User: The target is the DNA-binding protein YbaB from Actinopolymorpha pittospori, and the binder is a nanobody. Residue numbers simply count along each chain as shown.
Target sequence: MPFDAASEPGRPVQQAQEAASEIASAVVSAGDPRKVEVTCLATGEIQGIKIATTYLSSASPDELGATLRDTLRAGQEAAADRRAEATAKVLTSLDELTQNLARSMSTMSDQLADVVSNFNRLTFGGK
Starting binder, the first baseline: QVQLQESGGGLVQPGGSLRLSCSASGSIVSLMVMGWYRQALGKQRELVANIRSDGNTYYIDSVKGRFTISRDNAKNMVYLQMNSLKPEDTAVYFCNAWKWSEDTWDEYDDYWGQGTQVTVSS

The predicted pose of the binder on its target:
């Protein structure tokens, strides 16, 4: 029973569900793997940081700190971009729904006009 | 074993475009992080862009919006489309293939091509 009611959700609902799933599970990566690589969930949560052993051995603390900061920033920017992309899909679907509603209302307006015209012909003998 | 060969470099005017290609050999290349690095005269080699096996891309700030990295795993090719080229993009460009070892935290596979010169000059 519940599955029949949900078996054919509209495009905006389906797109919203897909966007939410993408945000919850999508992973982005940033950085130079020869130095620092960061992985983030699309939510912005940092999932991991890898530092190459050769870079750790040769980089000064200031260099390492700067590379970490820049890489983390890039990772979180990439996550934000992924979220914006998913949101844009939902907005496109809502625009399509709005256009479909406008067409339906126009069709109903035309049908009402026909009903009124037919009523006038039937009531007043076409005069 | 992975062997990489770059092509497509050359001389262009500022604002021009080039497309670099990297031909890769080896059965595990489709699993690797593929990237483009560049080295200008007198400077250290720097990352330009990379692309992971799942298609996720990363670019340094100075090339975002101008450069696009892509890969074709069926052909073992990696491309770098470079648009709106500037004199500061002048460098030798190298293709790189990288893979972390899952079993040991300090081991990796790291392969380089020979490089291709890109010169942006009026």
């Amino acid at each position: 029973m519940p599955f029949d009611a949900a078996s054919e959700p509209g495009r905006p609902v389906q797109q919203a569900q897909e966007a939410a799933s993408e945000i919850a599970s999508a992973v982005v990566s940033a950085g130079d793997p020869r130095k620092v690589e960061v992985t983030c969930l699309a939510t912005g949560e940092i999932q991991g940081i890898k530092i190459a052993t050769t870079y750790l051995s040769s980089a000064s603390p200031d260099e390492l700190g700067a590379t970490l900061r820049d890489t983390l920033r890039a990772g979180q920017e990439a996550a934000a971009d992924r979220r914006a992309e998913a949101t844009a899909k939902v907005l496109t679907s809502l625009d399509e729904l709005t256009q479909n509603l406008a067409r339906s209302m126009s069709t109903m307006s035309d049908q009402l006009a026909d009903v009124v015209s037919n009523f006038n012909r039937l009531t007043f003998g076409g005069k | 074993q992975v062997q990489l060969q770059e092509s497509g470099g050359g001389l262009v005017q500022p604002g021009g475009s080039l497309r670099l290609s990297c031909s890769a050999s080896g059965s595990i290349v489709s699993l690797m992080v593929m990237g483009w690095y560049r080295q200008a005269l007198g400077k250290q080699r720097e990352l330009v862009a990379n692309i992971r096996s799942d298609g996720n891309t990363y670019y340094i700030d100075s090339v975002k919006g101008r450069f696009t990295i892509s890969r074709d795993n069926a052909k073992n090719m990696v491309y770098l489309q470079m648009n709106s080229l500037k004199p500061e993009d002048t460098a030798v460009y190298f293709c790189n293939a990288w893979k972390w070892s899952e079993d040991t935290w300090d081991e990796y596979d790291d392969y380089w091509g020979q490089g291709t010169q890109v010169t942006v000059s009026s």
Every structure and every binding effect discussed here is computed, not measured. The first candidate combines p.Tyr58Thr, p.Trp98Ala and p.Asp106Glu. I'm worried these might wreck binding. Should I be?

Expert: Yes, binding is predicted to become much worse, so the baseline stays as it is. In the baseline, the binder's Tyr58, in CDR2, packs against the target's Ala30, Gly31 and Ala74. Trp98, in CDR3, covers the target's loop residues Pro33 and Arg34, while Asp106 only grazes Thr53. The model can't place the variant with confidence, so no new contacts can be read. A likely reason is lost bulk, since Thr58 and Ala98 are far smaller than the aromatics they replace, but the candidate doesn't separate the three changes.

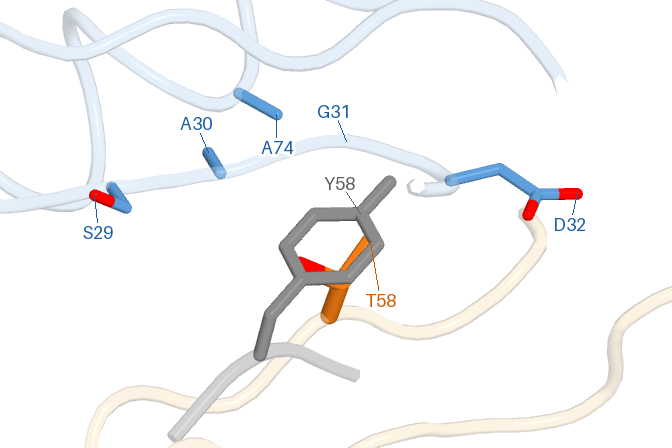
p.Tyr58Thr beside target residues Ser29, Ala30, Gly31, Asp32 and Ala74, with the old side chain in gray, the new one in orange and the target in blue. These views use one predicted model apiece and draw its polar contacts as dashes; the text counts only contacts that most of the models share.

User: Next, p.Arg52Asn, p.Asn56Met and p.Trp98Ile, made together. Could you describe how this candidate fares against the baseline?

Expert: It fares worse, by prediction, and is not carried forward. The binder's Arg52, in CDR2, packs on the target's Ser29 and forms a salt bridge with Glu37; Asn52 only brushes Ser29. Met56 does gain packing on Val27 and Val28, where Asn56 made slight contacts, and the binder's Trp105 now packs on Lys50. Ile98 still touches Pro33 but loses Arg34. Perhaps a flat aromatic covers that loop better than a branched aliphatic chain, though any of the three replacements could be responsible.

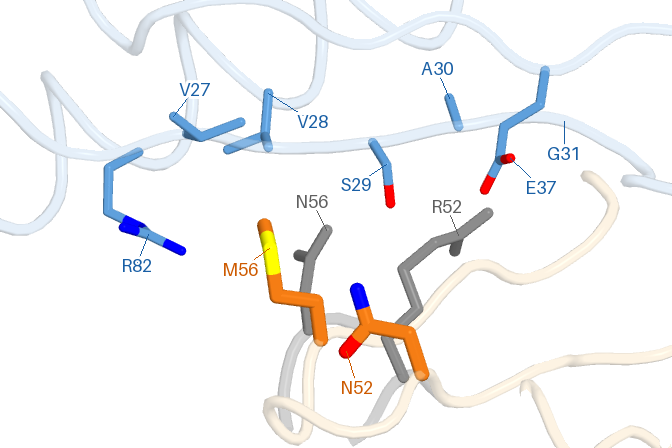
p.Asn56Met and p.Arg52Asn near target residues Val27, Val28, Ser29, Ala30, Gly31, Glu37 and Arg82.

User: Should I expect p.Asn56Gly with p.Tyr108Trp to leave binding intact, or change it?

Expert: Change it, much for the worse according to the model, and the baseline is kept. Both positions start with only light contacts: Asn56 with the target's Val28, Ser29 and Arg82, and Tyr108, in CDR3, with Thr54. The variant has no reliable predicted placement. Such small starting contacts don't explain so large a drop, and the pair can't be split from this result.

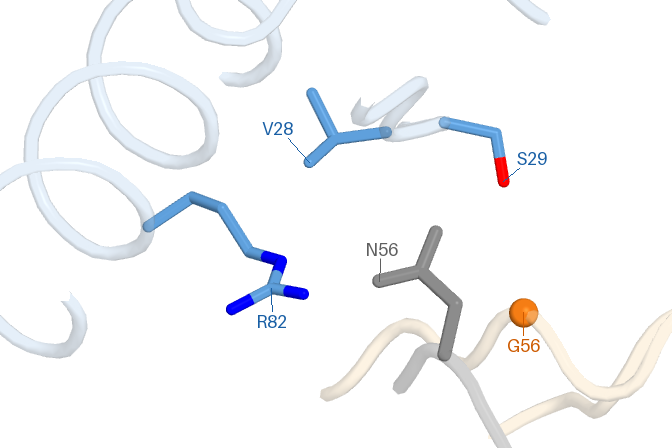
p.Asn56Gly beside target residues Val28, Ser29 and Arg82.

User: Would the binder bind better or worse after p.Arg52Phe and p.Tyr108Trp?

Expert: Worse, the predictions suggest, so neither is kept. Phe52 gives up the salt bridge with the target's Glu37 but packs on Ser29, Ala30 and Glu37. Trp108 lightly touches Thr53 instead of Thr54. One awkward feature even disappears: the binder's Asp61 no longer sits close to the target's Glu77, which is also negative. The contacts don't settle why the candidate ranks lower.

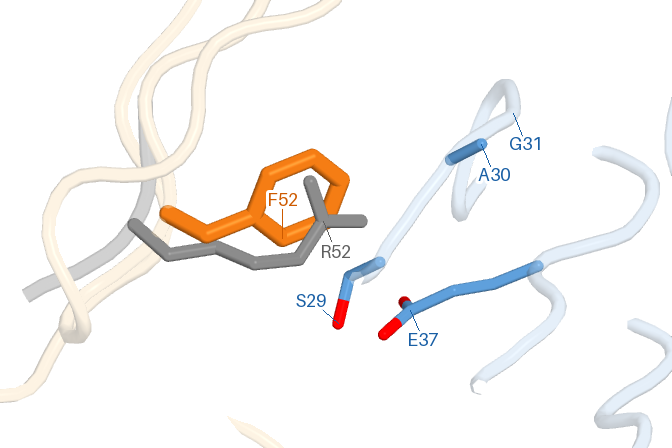
p.Arg52Phe beside target residues Ser29, Ala30, Gly31 and Glu37.

User: Classify the candidate with p.Arg52Phe and p.Asn96Gln: affinity-enhancing, affinity-reducing or neutral?

Expert: Affinity-reducing, as modelled, and the baseline is unchanged. Phe52 packs on the same three target residues as in the previous candidate, again without the salt bridge. In CDR3, Gln96 makes the same faint contact with the target's Arg34 that Asn96 made. However, the binder's Asp110 loses its salt bridge with Arg34. Losing that pairing of opposite charges may contribute, though which replacement disturbs it is unclear.

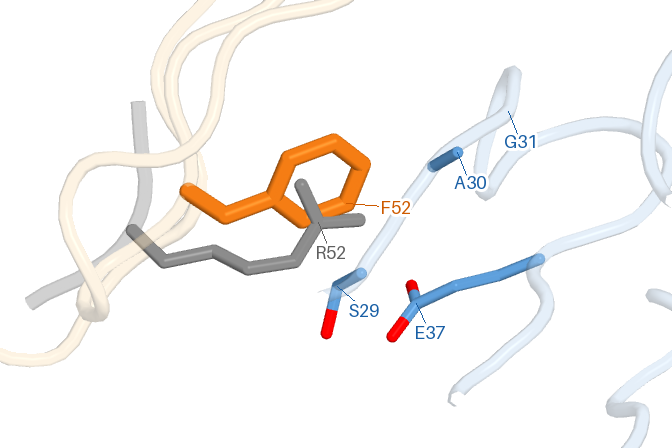
p.Arg52Phe, from the candidate that also carries p.Asn96Gln, beside target residues Ser29, Ala30, Gly31 and Glu37.

User: I'm worried p.Tyr58Trp and p.Asn96Arg might wreck binding. Should I be?

Expert: Yes, a much worse result is predicted, and both are dropped. Tyr58 packs on the target's Ala30, Gly31 and Ala74, and Asn96 lies lightly against Arg34. The variant's own placement is too uncertain to show what replaces those contacts. Arg96 would put a positive charge near the positive Arg34, which may be unfavorable, but the larger Trp58 could equally matter.

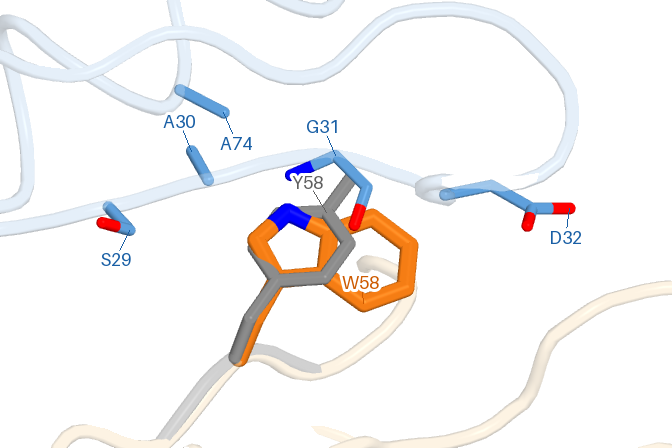
p.Tyr58Trp laid onto the earlier design's pose, with target residues Ser29, Ala30, Gly31, Asp32 and Ala74.

User: Now p.Asn50Glu, p.Asn56Tyr and p.Tyr58Trp, all in CDR2. How does this candidate fare against the baseline, briefly?

Expert: Much worse, in the model's ranking, so the baseline stands. Asn50's side chain hydrogen-bonds to the backbone of the target's Gly31, Asn56 makes slight contacts, and Tyr58 packs nearby. No trustworthy pose emerges for the variant. Trp58 has now appeared in two poorly ranked candidates, so its extra size may be a problem, but it has never been tried alone.

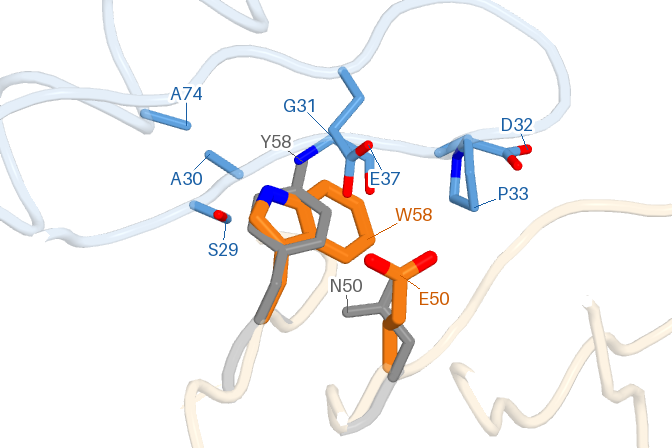
p.Tyr58Trp and p.Asn50Glu laid onto the earlier design's pose, with target residues Ser29, Ala30, Gly31, Asp32, Pro33, Glu37 and Ala74.

User: Should I expect p.Arg52Phe, p.Asp54Asn and p.Asn56Gly to leave binding intact, or change it?

Expert: Change it, for the better, by prediction. All three carry forward into the new baseline. Phe52 trades the salt bridge for packing on the target's Ser29, Ala30, Gly31 and Glu37. Asp54 had no steady contact; Asn54 packs on Val27, Val28 and Ser29, hydrogen-bonds to Ser29, and makes a further hydrogen bond to Arg82 through its own backbone. Gly56 keeps only light contacts. The binder's framework Tyr37 shifts its hydrogen bond from Asp32 to Arg34, and Trp105 packs on Lys50. A neutral, polar Asn54 may suit Ser29, but the gain belongs to the set, not to any proven single change.

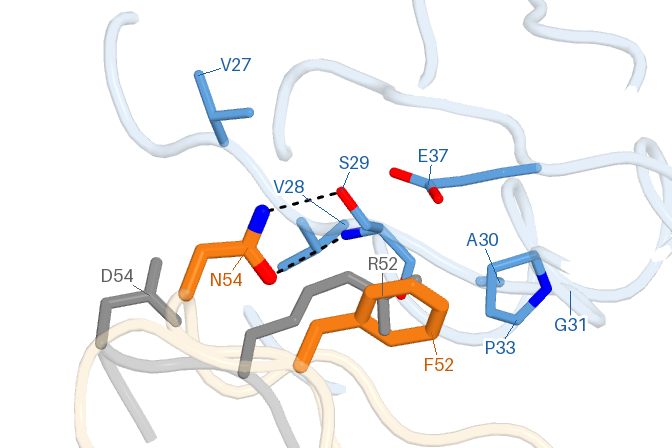
p.Arg52Phe and p.Asp54Asn beside target residues Val27, Val28, Ser29, Ala30, Gly31, Pro33 and Glu37.

User: From that new baseline, would the binder bind better or worse after p.Phe52Asp, p.Tyr58Phe and p.Asp110Leu?

Expert: Much worse, as computed, and none is kept. Phe52 packs against a patch that includes the target's negative Glu37, Tyr58 packs on Ala30, Gly31 and Ala74, and Asp110 pairs with Arg34. The variant can't be placed confidently. Charge offers a plausible reason: Asp52 would bring a negative group near Glu37, while Leu110 can't form a salt bridge with Arg34. Tyr58Phe is a milder change, but its share is unknown.

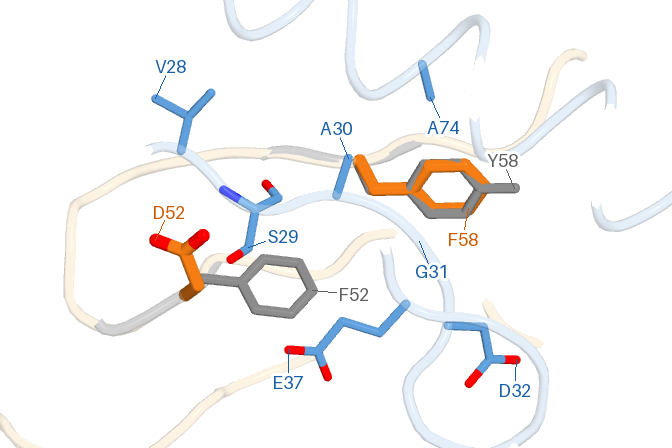
p.Tyr58Phe and p.Phe52Asp laid onto the earlier design's pose, with target residues Val28, Ser29, Ala30, Gly31, Asp32, Glu37 and Ala74.

User: Classify the candidate with p.Tyr58Lys, p.Asp106Asn and p.Tyr108Met: enhancing, reducing or neutral?

Expert: Strongly affinity-reducing, in the predictions, so the baseline remains. Tyr58 is the only one of the three with substantial contacts, packing on the target's Ala30, Gly31 and Ala74. Asp106 merely grazes Thr53, and Tyr108 has no steady partner. With no dependable pose, the new contacts are unknown. Swapping an aromatic ring for a flexible, charged Lys beside two alanines and a glycine is a plausible cause, not an isolated one.

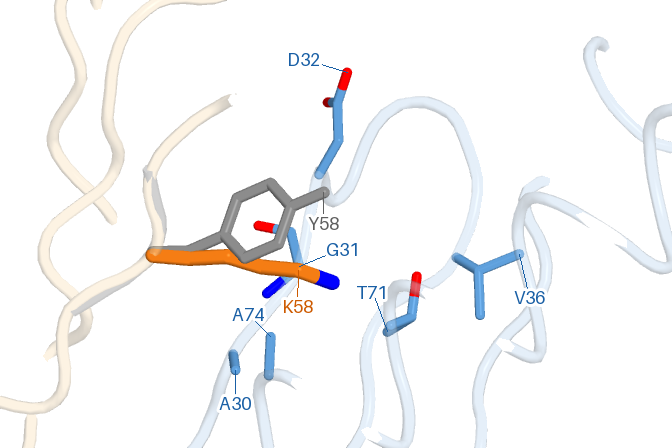
p.Tyr58Lys laid onto the earlier design's pose, with target residues Ala30, Gly31, Asp32, Val36, Thr71 and Ala74.

User: I'm worried p.Gly56Tyr and p.Trp100Phe might wreck binding. Should I be?

Expert: Yes, a much poorer result is expected, and the baseline is retained. Trp100, in CDR3, packs on the target's Pro33, Lys50 and Ala52 and hydrogen-bonds to Glu37. Gly56 has only light contacts. The model finds no convincing placement for the variant. Phe100 keeps an aromatic ring but has no side-chain group to hydrogen-bond with Glu37, which may hurt; the much larger Tyr56 is an alternative explanation.

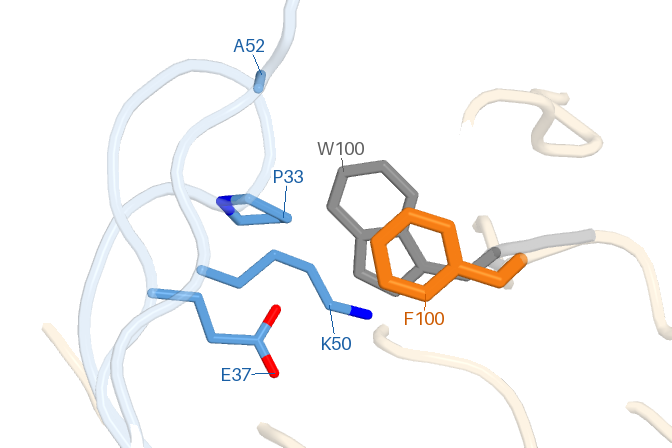
p.Trp100Phe laid onto the earlier design's pose, with target residues Pro33, Glu37, Lys50 and Ala52.

User: And p.Asn54Leu with p.Trp100Tyr? How does it compare with the baseline?

Expert: It fares much worse, the model predicts, and goes no further. Asn54 packs on the target's Val27, Val28 and Ser29 and hydrogen-bonds to Ser29, while Trp100 holds the contacts just described. Again, the pose is too uncertain to read. Leu54's nonpolar side chain can't replace the hydrogen bonds to Ser29, a possible reason, but Tyr100 changes a second important site at the same time.

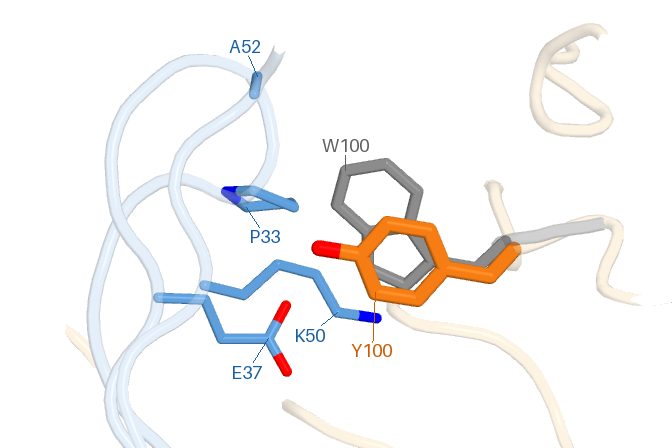
p.Trp100Tyr laid onto the earlier design's pose, with target residues Pro33, Glu37, Lys50 and Ala52.

User: Should I expect p.Gly56Ser and p.Trp98Phe to leave binding intact, or change it?

Expert: Change it, for the better, again by prediction. Both join the baseline. Ser56 packs on the target's Ser29 and its side chain hydrogen-bonds to that residue's backbone, where Gly56 made only light contacts. Phe98 keeps the packing on Pro33 and Arg34. Tyr37 returns to Asp32, while Asn54 loses its packing on Val27 and Val28. A small polar side chain at 56 may account for part of the gain, but the two replacements are not separated.

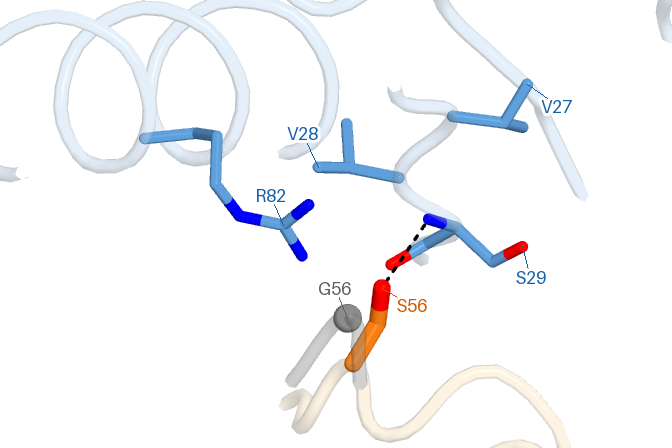
p.Gly56Ser beside target residues Val27, Val28, Ser29 and Arg82.

User: Against this updated baseline, would the binder bind better or worse after p.Asp106Gln and p.Tyr108Pro?

Expert: Neither; binding is predicted to be about the same, and the baseline isn't changed. Tyr108 now packs on the target's Ala52 and hydrogen-bonds to Thr54, and Asp106 lightly touches Ile51 and Thr53. Gln106 and Pro108 make no steady contact. Since losing all this hardly shifts the ranking, this edge of the interface probably contributes little.

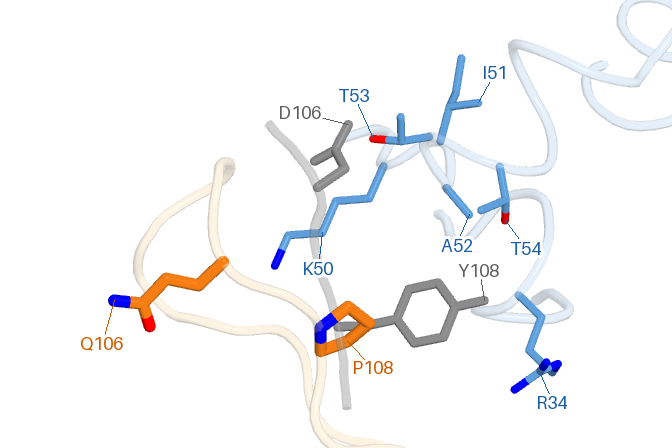
p.Tyr108Pro and p.Asp106Gln near target residues Arg34, Lys50, Ile51, Ala52, Thr53 and Thr54.

User: Classify the candidate with p.Leu31Gly, p.Thr104Gly and p.Asp106Ser: enhancing, reducing or neutral?

Expert: Neutral, as predicted, so the baseline is kept. Leu31, in CDR1, and Thr104, in CDR3, have no steady target contacts before or after becoming glycine. Ser106 gains hydrogen bonding to the target's Thr53 through its own backbone, not its side chain. That addition brings no clear benefit, and the contacts don't show why.

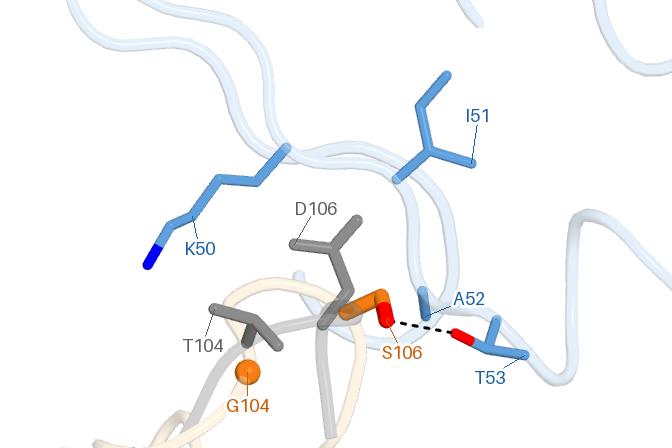
p.Asp106Ser and p.Thr104Gly near target residues Lys50, Ile51, Ala52 and Thr53.

User: Which design ranks best overall, and what does this target want from a binder?

Expert: The best is the baseline carrying Phe52, Asn54, Ser56 and Phe98, predicted to be far better than the start, with a moderately confident interface.
Final binder: QVQLQESGGGLVQPGGSLRLSCSASGSIVSLMVMGWYRQALGKQRELVANIFSNGSTYYIDSVKGRFTISRDNAKNMVYLQMNSLKPEDTAVYFCNAFKWSEDTWDEYDDYWGQGTQVTVSS

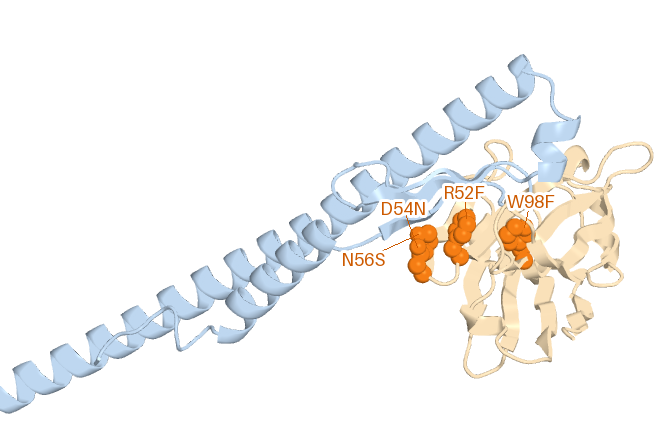
The whole final complex, with the target in pale blue, the binder in pale orange and the side chains that differ from the start as orange spheres.

The predictions favor aromatic side chains at three binder positions. Tyr58 packs on the target's Ala30, Gly31 and Ala74; every candidate replacing it, with Thr, Trp, Phe or Lys, ranks much worse, though always alongside other changes. Trp100 combines packing with a hydrogen bond to Glu37, and the candidates with Phe or Tyr there also fall sharply. At 98, Trp or Phe covers Pro33 and Arg34, while candidates with Ala or Ile rank lower.

Around the target's Ser29, the favored set is Phe52, Asn54 and Ser56. Phe52 is no guarantee, since it also appears in two weaker candidates. At 54, a polar Asn looks preferable to Leu. At 56, small Ser is favored, Gly gives mixed results, and Tyr appears only in poor candidates.

Keeping Asn50 for Gly31's backbone and Asp110 for Arg34's positive charge also seems prudent, as does avoiding a negative residue at 52 near Glu37. Positions 106 and 108 look more tolerant in the final design, although some earlier candidates changing them rank poorly. Because most replacements were made in groups, these are preferences to test singly, not settled rules.